The surface covered by this 71-residue minibinder was a largely hydrophobic patch of helices and loops, edged with charged side chains, on the hydrogenase 3 maturation endopeptidase HyCI from an unclassified Candidatus Hadarchaeia organism. All structures and binding effects here were predicted by computation, and none is an experimental finding.

Target sequence, possibly one domain of the protein: MIEELTKFFKGAKRVVIVGVGSELRGDDAAGLEVVRRLKRILTSPRVMLVEGGAAPENFTTKIKRFNPTHIVFIDAADIGGEPGSVTLIAPERIVGSAFTHRLPLSFLADYLKTQINARILVIGIQPHHVDIGSEISGKVKKAIDVLADALVKILSKKECDGNG

Starting binder: MSREEVRRRLREILENSPFAQHVFKTLEEKGLADVALAIINRLKKIMERGGTEGMSPFELIEKAIEEIMAE

Here is the predicted structure of the unmutated complex.
Amino acid sequence: MIEELTKFFKGAKRVVIVGVGSELRGDDAAGLEVVRRLKRILTSPRVMLVEGGAAPENFTTKIKRFNPTHIVFIDAADIGGEPGSVTLIAPERIVGSAFTHRLPLSFLADYLKTQINARILVIGIQPHHVDIGSEISGKVKKAIDVLADALVKILSKKECDGNG
Amino acid sequence: MSREEVRRRLREILENSPFAQHVFKTLEEKGLADVALAIINRLKKIMERGGTEGMSPFELIEKAIEEIMAE
């Protein structure tokens, strides 16, 4: 995971990370919670952290104005793994199937590719429970922590380039 | 929500959401007009049931797809 993310972010100058999901539906909030955690532990003028929630399409103008080189969407998705497993997904591999999981996110990523010359990655976290009113499961909480820590490690290195 | 209110809201989404426009344009371009129609019809049913006033186009389309796939 961290090696793949490091490779994806190589040469990154301006990074947008968008958390997708509903905080009302248990593990569906996983992507949103990764971003909320990142906001507490990562400060960088090169990184824009977006709590996209259930309406990530509302942030496309803001993302375009940031002029990113890299955009990452983090979402809870049935990726065929155990709860809490994490997979990195190229958005073009998602588009082209009718009625597959996370089809709306693939369309949003495709839309942004028509608008911005940026590398786009989708990070899928396998949910356990997504019922309305349920809490985020322990396995997904672990995945949120591991992913957020990995992203901080990768993205903070350029923040530590002091001018002093 | 009444049938007239559902029709008005659906028109507003299709005319004012670049995301929704992209979804249906892409489906049409790929020859999947039957899929686009299935989503539209499911959106109508979802809105008629109510409780959707705060839902974005992304969330509505996602719910429609989930319901279609679940039968």

The binder's helix 2 lay along the target's F107, D110 and Y111, while helix 4 ran from the target's A54 past P104 to the loop carrying F99. Each mutant was made from, and compared with, the best design so far, called the parent sequence. Mutated positions always belong to the binder, and the residues they touch to the target.

The first mutant combined L to I at position 27 with F to L at position 58. L27, in helix 2, had rested on F107, and F58, in helix 4, on V20, P56, E57, P104, L105 and L108, with a backbone hydrogen bond to E57. This binder was predicted to engage the target less tightly than the parent sequence. It had no reliable pose. Leucine may have underfilled the ring's pocket, though the isoleucine could also be responsible.

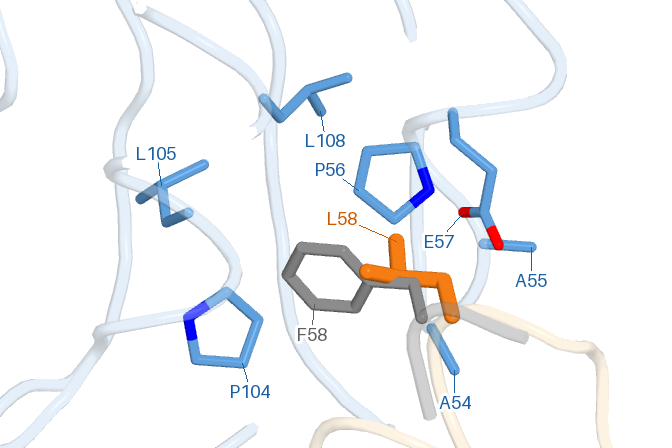
F to L at position 58, overlaid on the parent pose near P56, E57 and P104, with old side chains gray, new ones orange and target residues blue. These views use one predicted model apiece and draw its polar contacts as dashes; a bond that most other predictions lack is treated as absent in the text.

Next came E to N at position 62 and E to V at position 66, both in helix 4. E62 had leaned on P104, and E66 had no lasting contact. Predicted binding held steady, and the parent sequence stayed. N62 still met P104, V66 grazed H101, and the binder's H22 lost its packing on F107. Neither acid seemed essential in this background.

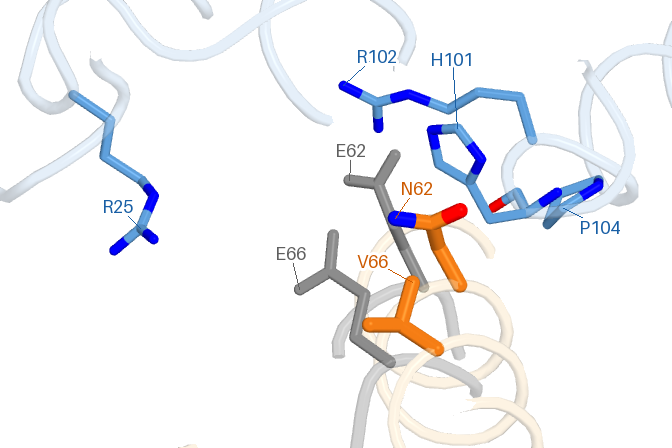
E to N at position 62 and E to V at position 66, with R25, H101, R102 and P104.

K to Q at position 30 was paired with E to D at position 59. K30, in helix 2, had just brushed V95, while E59, in helix 4, lay against A54. Carrying both, the binder was impaired in predicted binding. Its placement became uncertain, which such modest contacts do not readily explain.

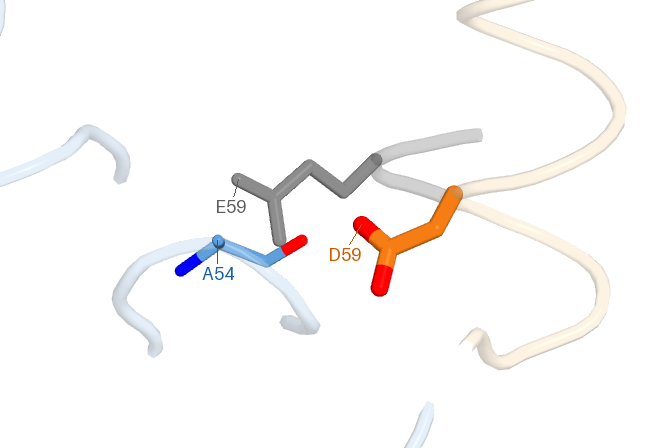
E to D at position 59, beside A54.

Another mutant had H to F at position 22 and E to Y at position 59. H22, in helix 2, had touched F107, D110 and Y111 and hydrogen-bonded to D110, and E59 had touched A54. The binder ended up binding better in the model and became the parent sequence. F22 kept the same neighbors without the hydrogen bond, and Y59 covered A54. A nonpolar ring plausibly suited the aromatic F107 and Y111, but either mutation could have supplied the gain.

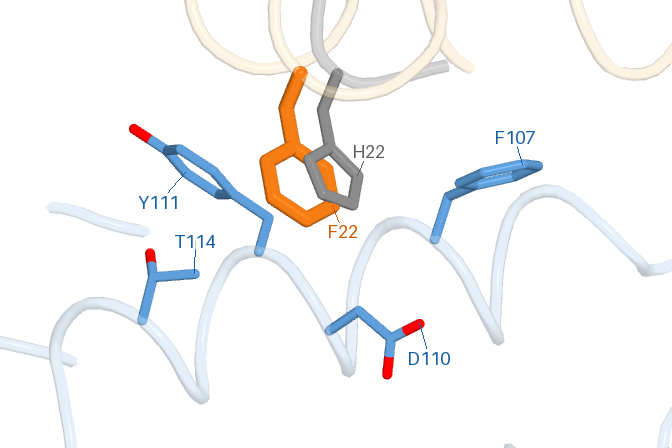
H to F at position 22, among F107, D110, Y111 and T114.

F to A at position 22 then came with E to D at position 62. F22 had spanned F107, D110 and Y111, and E62 formed a salt bridge with R102 in this parent. The mutant was expected to hold the target less tightly than the parent sequence. A22 reached only Y111, whereas D62 kept the bridge and touched P104, so the missing ring was the likelier cause.

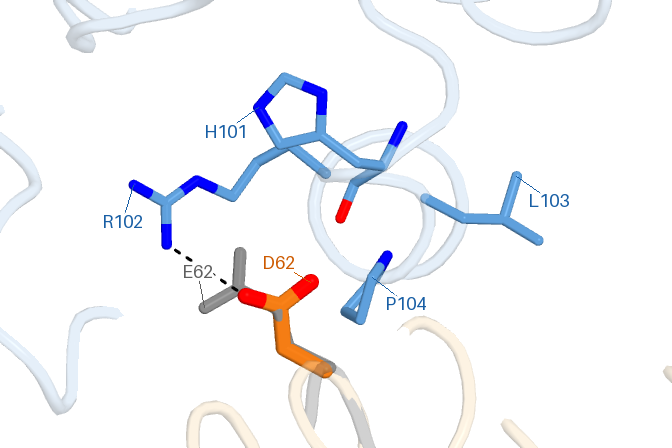
E to D at position 62, near R102 and P104.

E to L at position 66 replaced a glutamate that only skimmed H101. Predicted binding deteriorated sharply. No dependable pose emerged, and so slight a contact does not explain why, especially as valine had been tolerated here in an earlier background alongside N62.

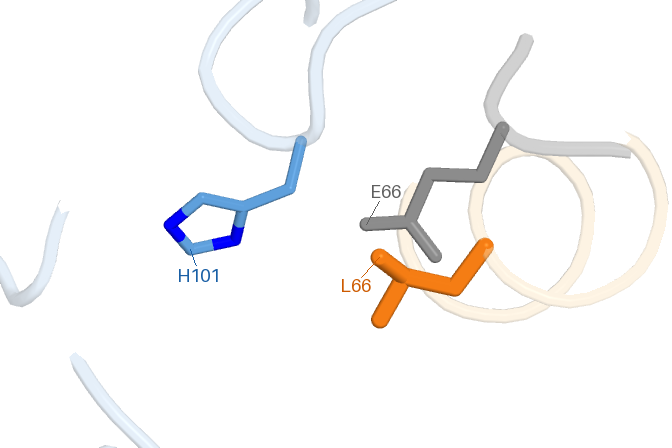
E to L at position 66, beside H101.

F to W at position 19 enlarged a helix 2 ring that sat among E57, P104, F107 and L108. With tryptophan, the binder was essentially unchanged in predicted binding, and the parent sequence was kept. W19 retained those neighbors and added Y111, but the binder's F22 lost its contact with F107. The site apparently had room for a larger aromatic, with one contact perhaps offsetting the other.

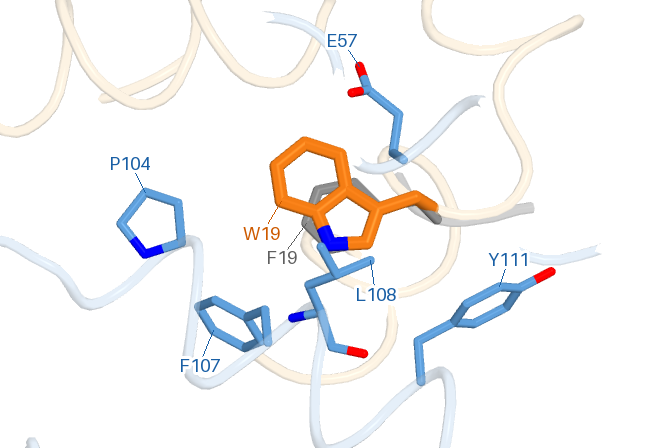
F to W at position 19, with E57, P104, F107, L108 and Y111.

L to F at position 27 was tried with Y to L at position 59, where the old residues had rested on F107 and A54, respectively. This binder ended up with worse computed binding. F27 still met F107, but L59 hardly reached A54. Thinner cover of A54 may have mattered, although a bulkier residue at position 27 could also have fitted poorly.

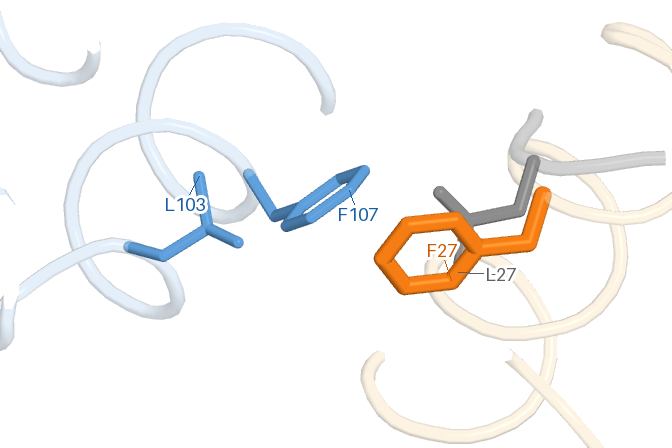
L to F at position 27, near L103 and F107.

F to M at position 19 and F to L at position 22 altered neighboring rings on helix 2, one set among E57, P104, F107 and L108, the other against F107, D110 and Y111. The binder bearing both was predicted to engage far less tightly than the parent sequence. It could not be placed with confidence. Both replacements were hydrophobic, suggesting that ring shape mattered at one or both positions.

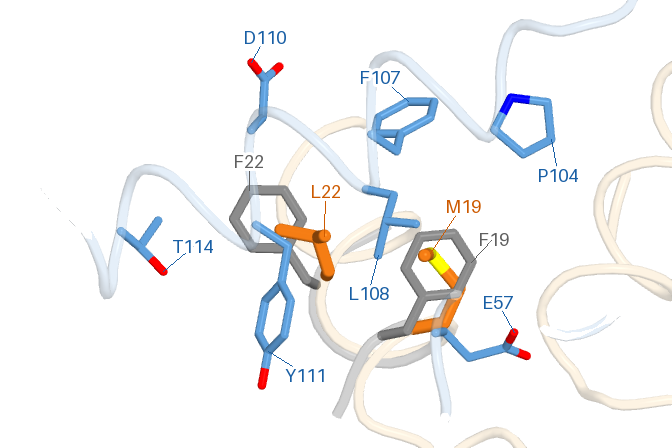
F to M at position 19 and F to L at position 22, overlaid on the parent pose around F107, L108 and Y111.

P to D at position 18 accompanied F to N at position 19. P18, in helix 2, had touched Y111, next to F19 in its pocket by P104, F107 and L108. The modelled result was a steep deterioration in binding. No convincing pose remained. Asparagine probably suited the greasy pocket poorly, and aspartate may have added repulsion from the target's E57.

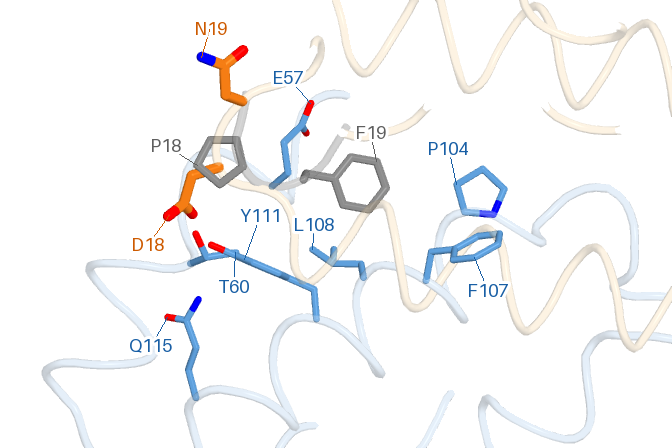
P to D at position 18 and F to N at position 19, overlaid on the parent pose near E57, F107 and Y111.

F to N at position 19 was also combined with Y to R at position 59, replacing the ring beside F107 and L108 and the ring over A54. Relative to the parent sequence, this binder was severely impaired in predicted binding. It too lacked a trustworthy pose. The shared asparagine pointed toward position 19, though it was never tested alone.

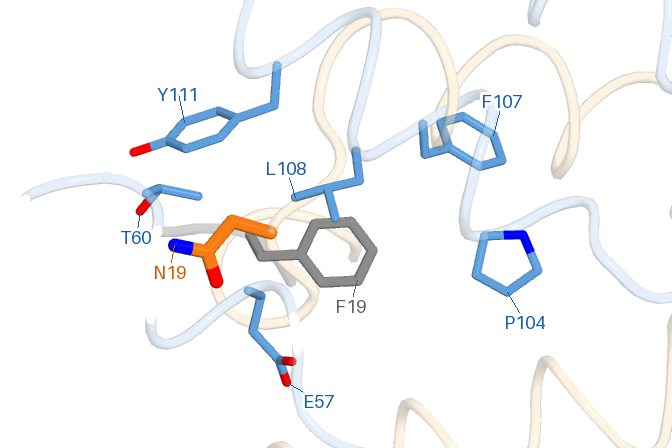
F to N at position 19, overlaid on the parent pose by E57, P104, F107 and L108.

The next mutant carried F to E at position 22 and F to M at position 58. F22 had lain on F107, D110 and Y111, and F58 on P56, E57, P104, L105 and L108. It ended up binding much worse in the calculation. Its position was unresolved. Glutamate would bring a like charge toward D110, and flexible methionine might not fill the pocket as a flat ring did.

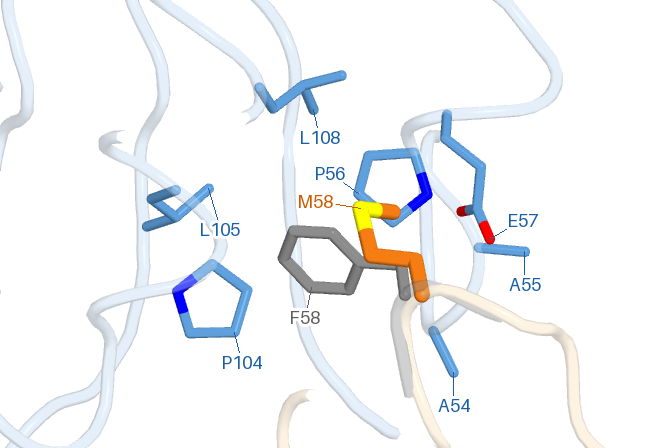
F to M at position 58, overlaid on the parent pose near P56, E57, P104 and L105.

S to A at position 56 changed the loop just before helix 4, where serine had touched A55 and hydrogen-bonded to E57 and the backbone of A54. The binder was predicted to engage the target more tightly than the parent sequence, and replaced it. A56 kept only the contact with A55. Perhaps the hydrogen bonds had not repaid the cost of stripping water from the hydroxyl, while a methyl group sat comfortably against the target's alanine.

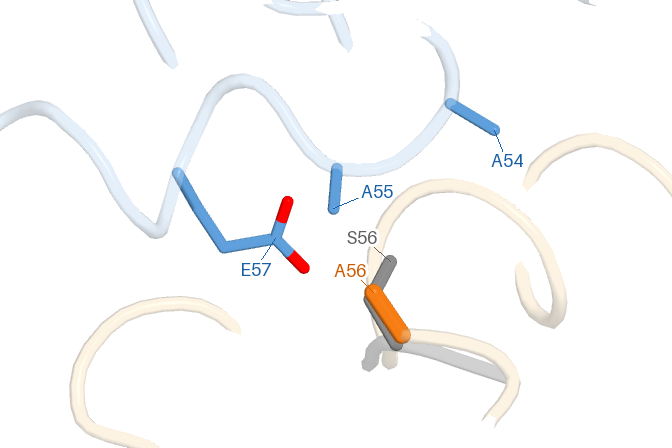
S to A at position 56, with A54, A55 and E57.

P to Y at position 18 replaced a proline that by now made only glancing contact with Y111. Predicted binding improved, and this mutant became the parent sequence. Y18 lay against E57, T60 and Y111 and hydrogen-bonded to T60 and the backbone of E57. Its long ring and polar tip evidently reached surface that proline could not.

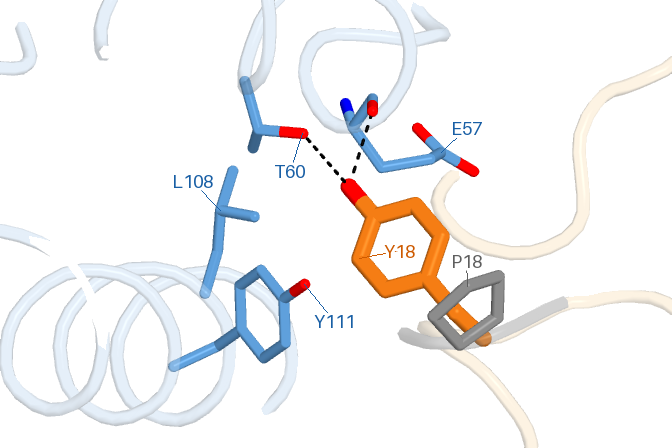
P to Y at position 18, among E57, T60, L108 and Y111.

F to Y at position 19 was joined by F to K at position 58. The two phenylalanines had shared E57 and P104, with F19 also on F107 and L108, and F58 on V20, P56 and L105. Carrying these mutations, the binder was greatly impaired in computed binding. No credible pose was found. Burying a lysine charge seemed the larger liability, although the tyrosine hydroxyl may also have been unwelcome.

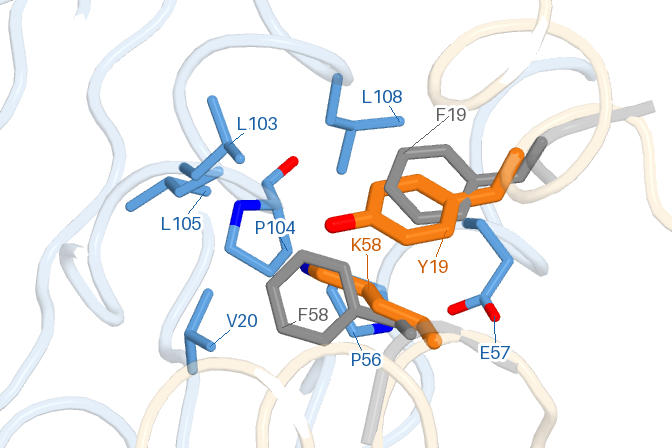
F to Y at position 19 and F to K at position 58, overlaid on the parent pose around V20, E57, P104 and L108.

V to I at position 6 fell in helix 1, where valine had no persistent contact with the target. The binder was expected to bind about as well as before, so valine stayed. Isoleucine also made no lasting contact, as one might expect of a conservative mutation away from the interface.

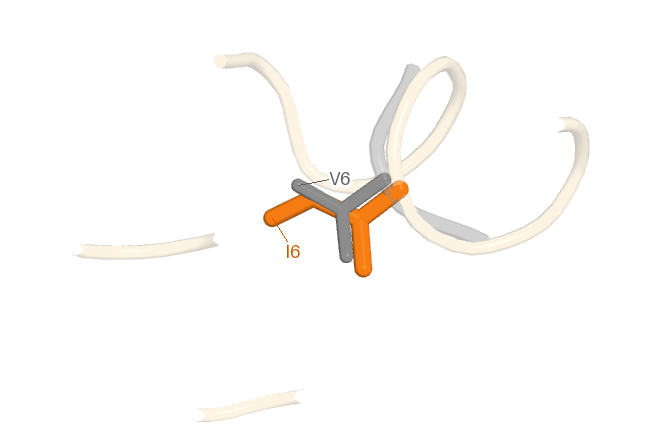
V to I at position 6, with no target residue close enough to draw.

L to T at position 27 came with E to Y at position 66. L27 had rested on F107, and E66 now touched H101 and formed a salt bridge with R25. This binder was predicted to grip far less tightly than the parent sequence. It had no well-defined pose. Reduced hydrophobic cover of F107 could have contributed, as could losing the bridge present in this parent.

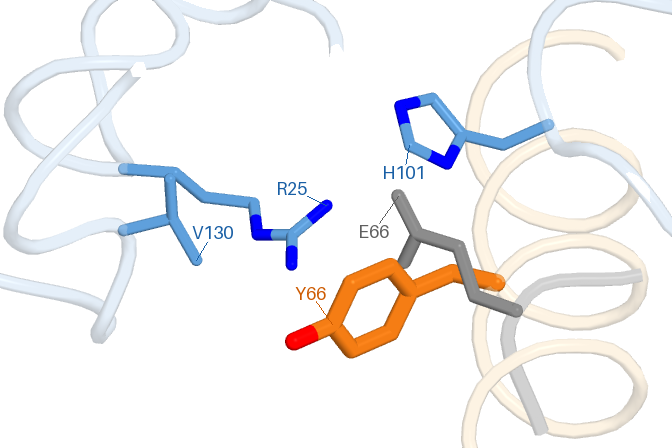
E to Y at position 66, overlaid on the parent pose near R25, H101 and V130.

K to R at position 30 was combined with I to T at position 65. K30 had no stable contact in this parent, and I65, in helix 4, lay on L103 and P104. Modelled binding improved, and both mutations entered the parent sequence. R30 formed a salt bridge with D110, while T65 touched only L103. The new charge pair was an appealing explanation, but neither mutation was tested separately.

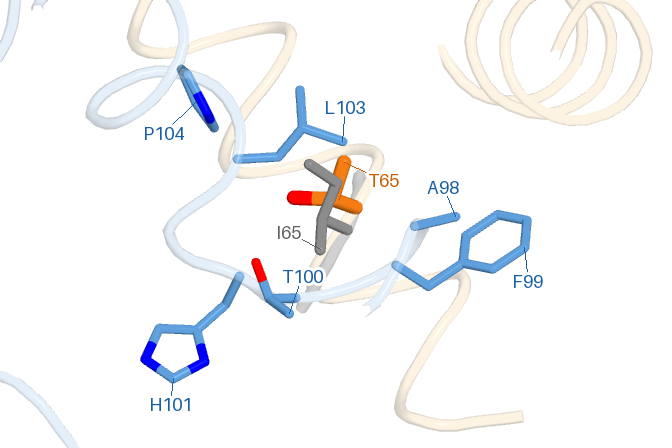
I to T at position 65, near F99, L103 and P104.

F to L at position 19 exchanged the ring among E57, P104, F107 and L108 for a branched aliphatic side chain. The binder was heavily impaired in predicted binding relative to the parent sequence. It lost any reliable pose. Since this mutation stood alone and tryptophan had been tolerated, the pocket seemed to need a broad aromatic face as well as hydrophobicity.

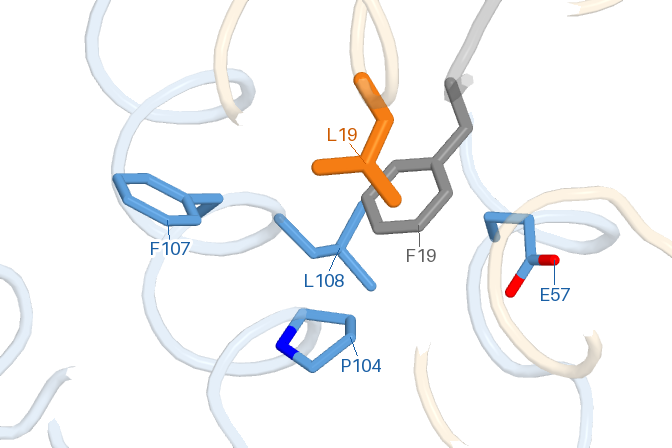
F to L at position 19, overlaid on the parent pose with E57, P104, F107 and L108.

The best design overall therefore carried Y18, F22, R30, A56, Y59 and T65. It had a confidently modelled interface and was predicted to bind far better than the starting binder.

Final sequence: MSREEVRRRLREILENSYFAQFVFKTLEERGLADVALAIINRLKKIMERGGTEGMAPFYLIEKATEEIMAE

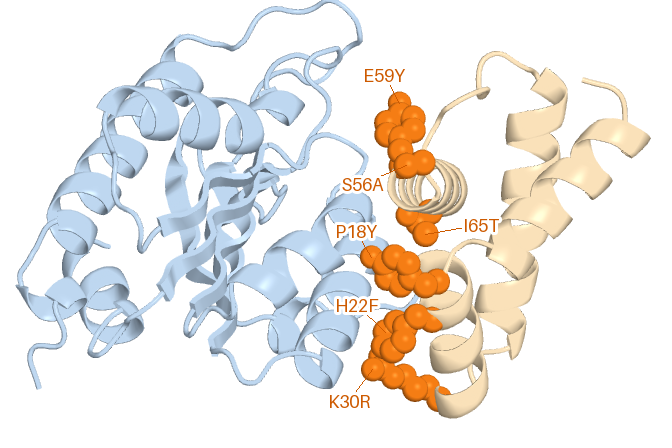
The final complex, with the target pale blue, the binder pale orange and side chains that differ from the start as orange spheres.

Taken together, the predictions favored an aromatic core on the binder: phenylalanine or tryptophan at position 19 against the target's P104, F107 and L108, phenylalanine at 22 over F107 and Y111, and phenylalanine at 58 by P56 and L105. The binder's V23, T26 and L27 completed the cover of F107, and its V35, A38, I68 and M69 gathered around F99. At the rim, the clearest predicted gains came from tyrosine at 18, reaching the target's E57 and T60, and alanine at 56 against A55. Arginine at 30 opposite D110, tyrosine at 59 over A54 and threonine at 65 on L103 were favored only within pairs of mutations, as was F22.

The predictions argued against smaller, polar or charged replacements for the core rings, most directly at position 19, since positions 22 and 58 were never changed alone. They also favored keeping leucine at 27, again on paired evidence, and glutamate at 66 near the target's R25, where leucine alone brought a large loss in predicted binding.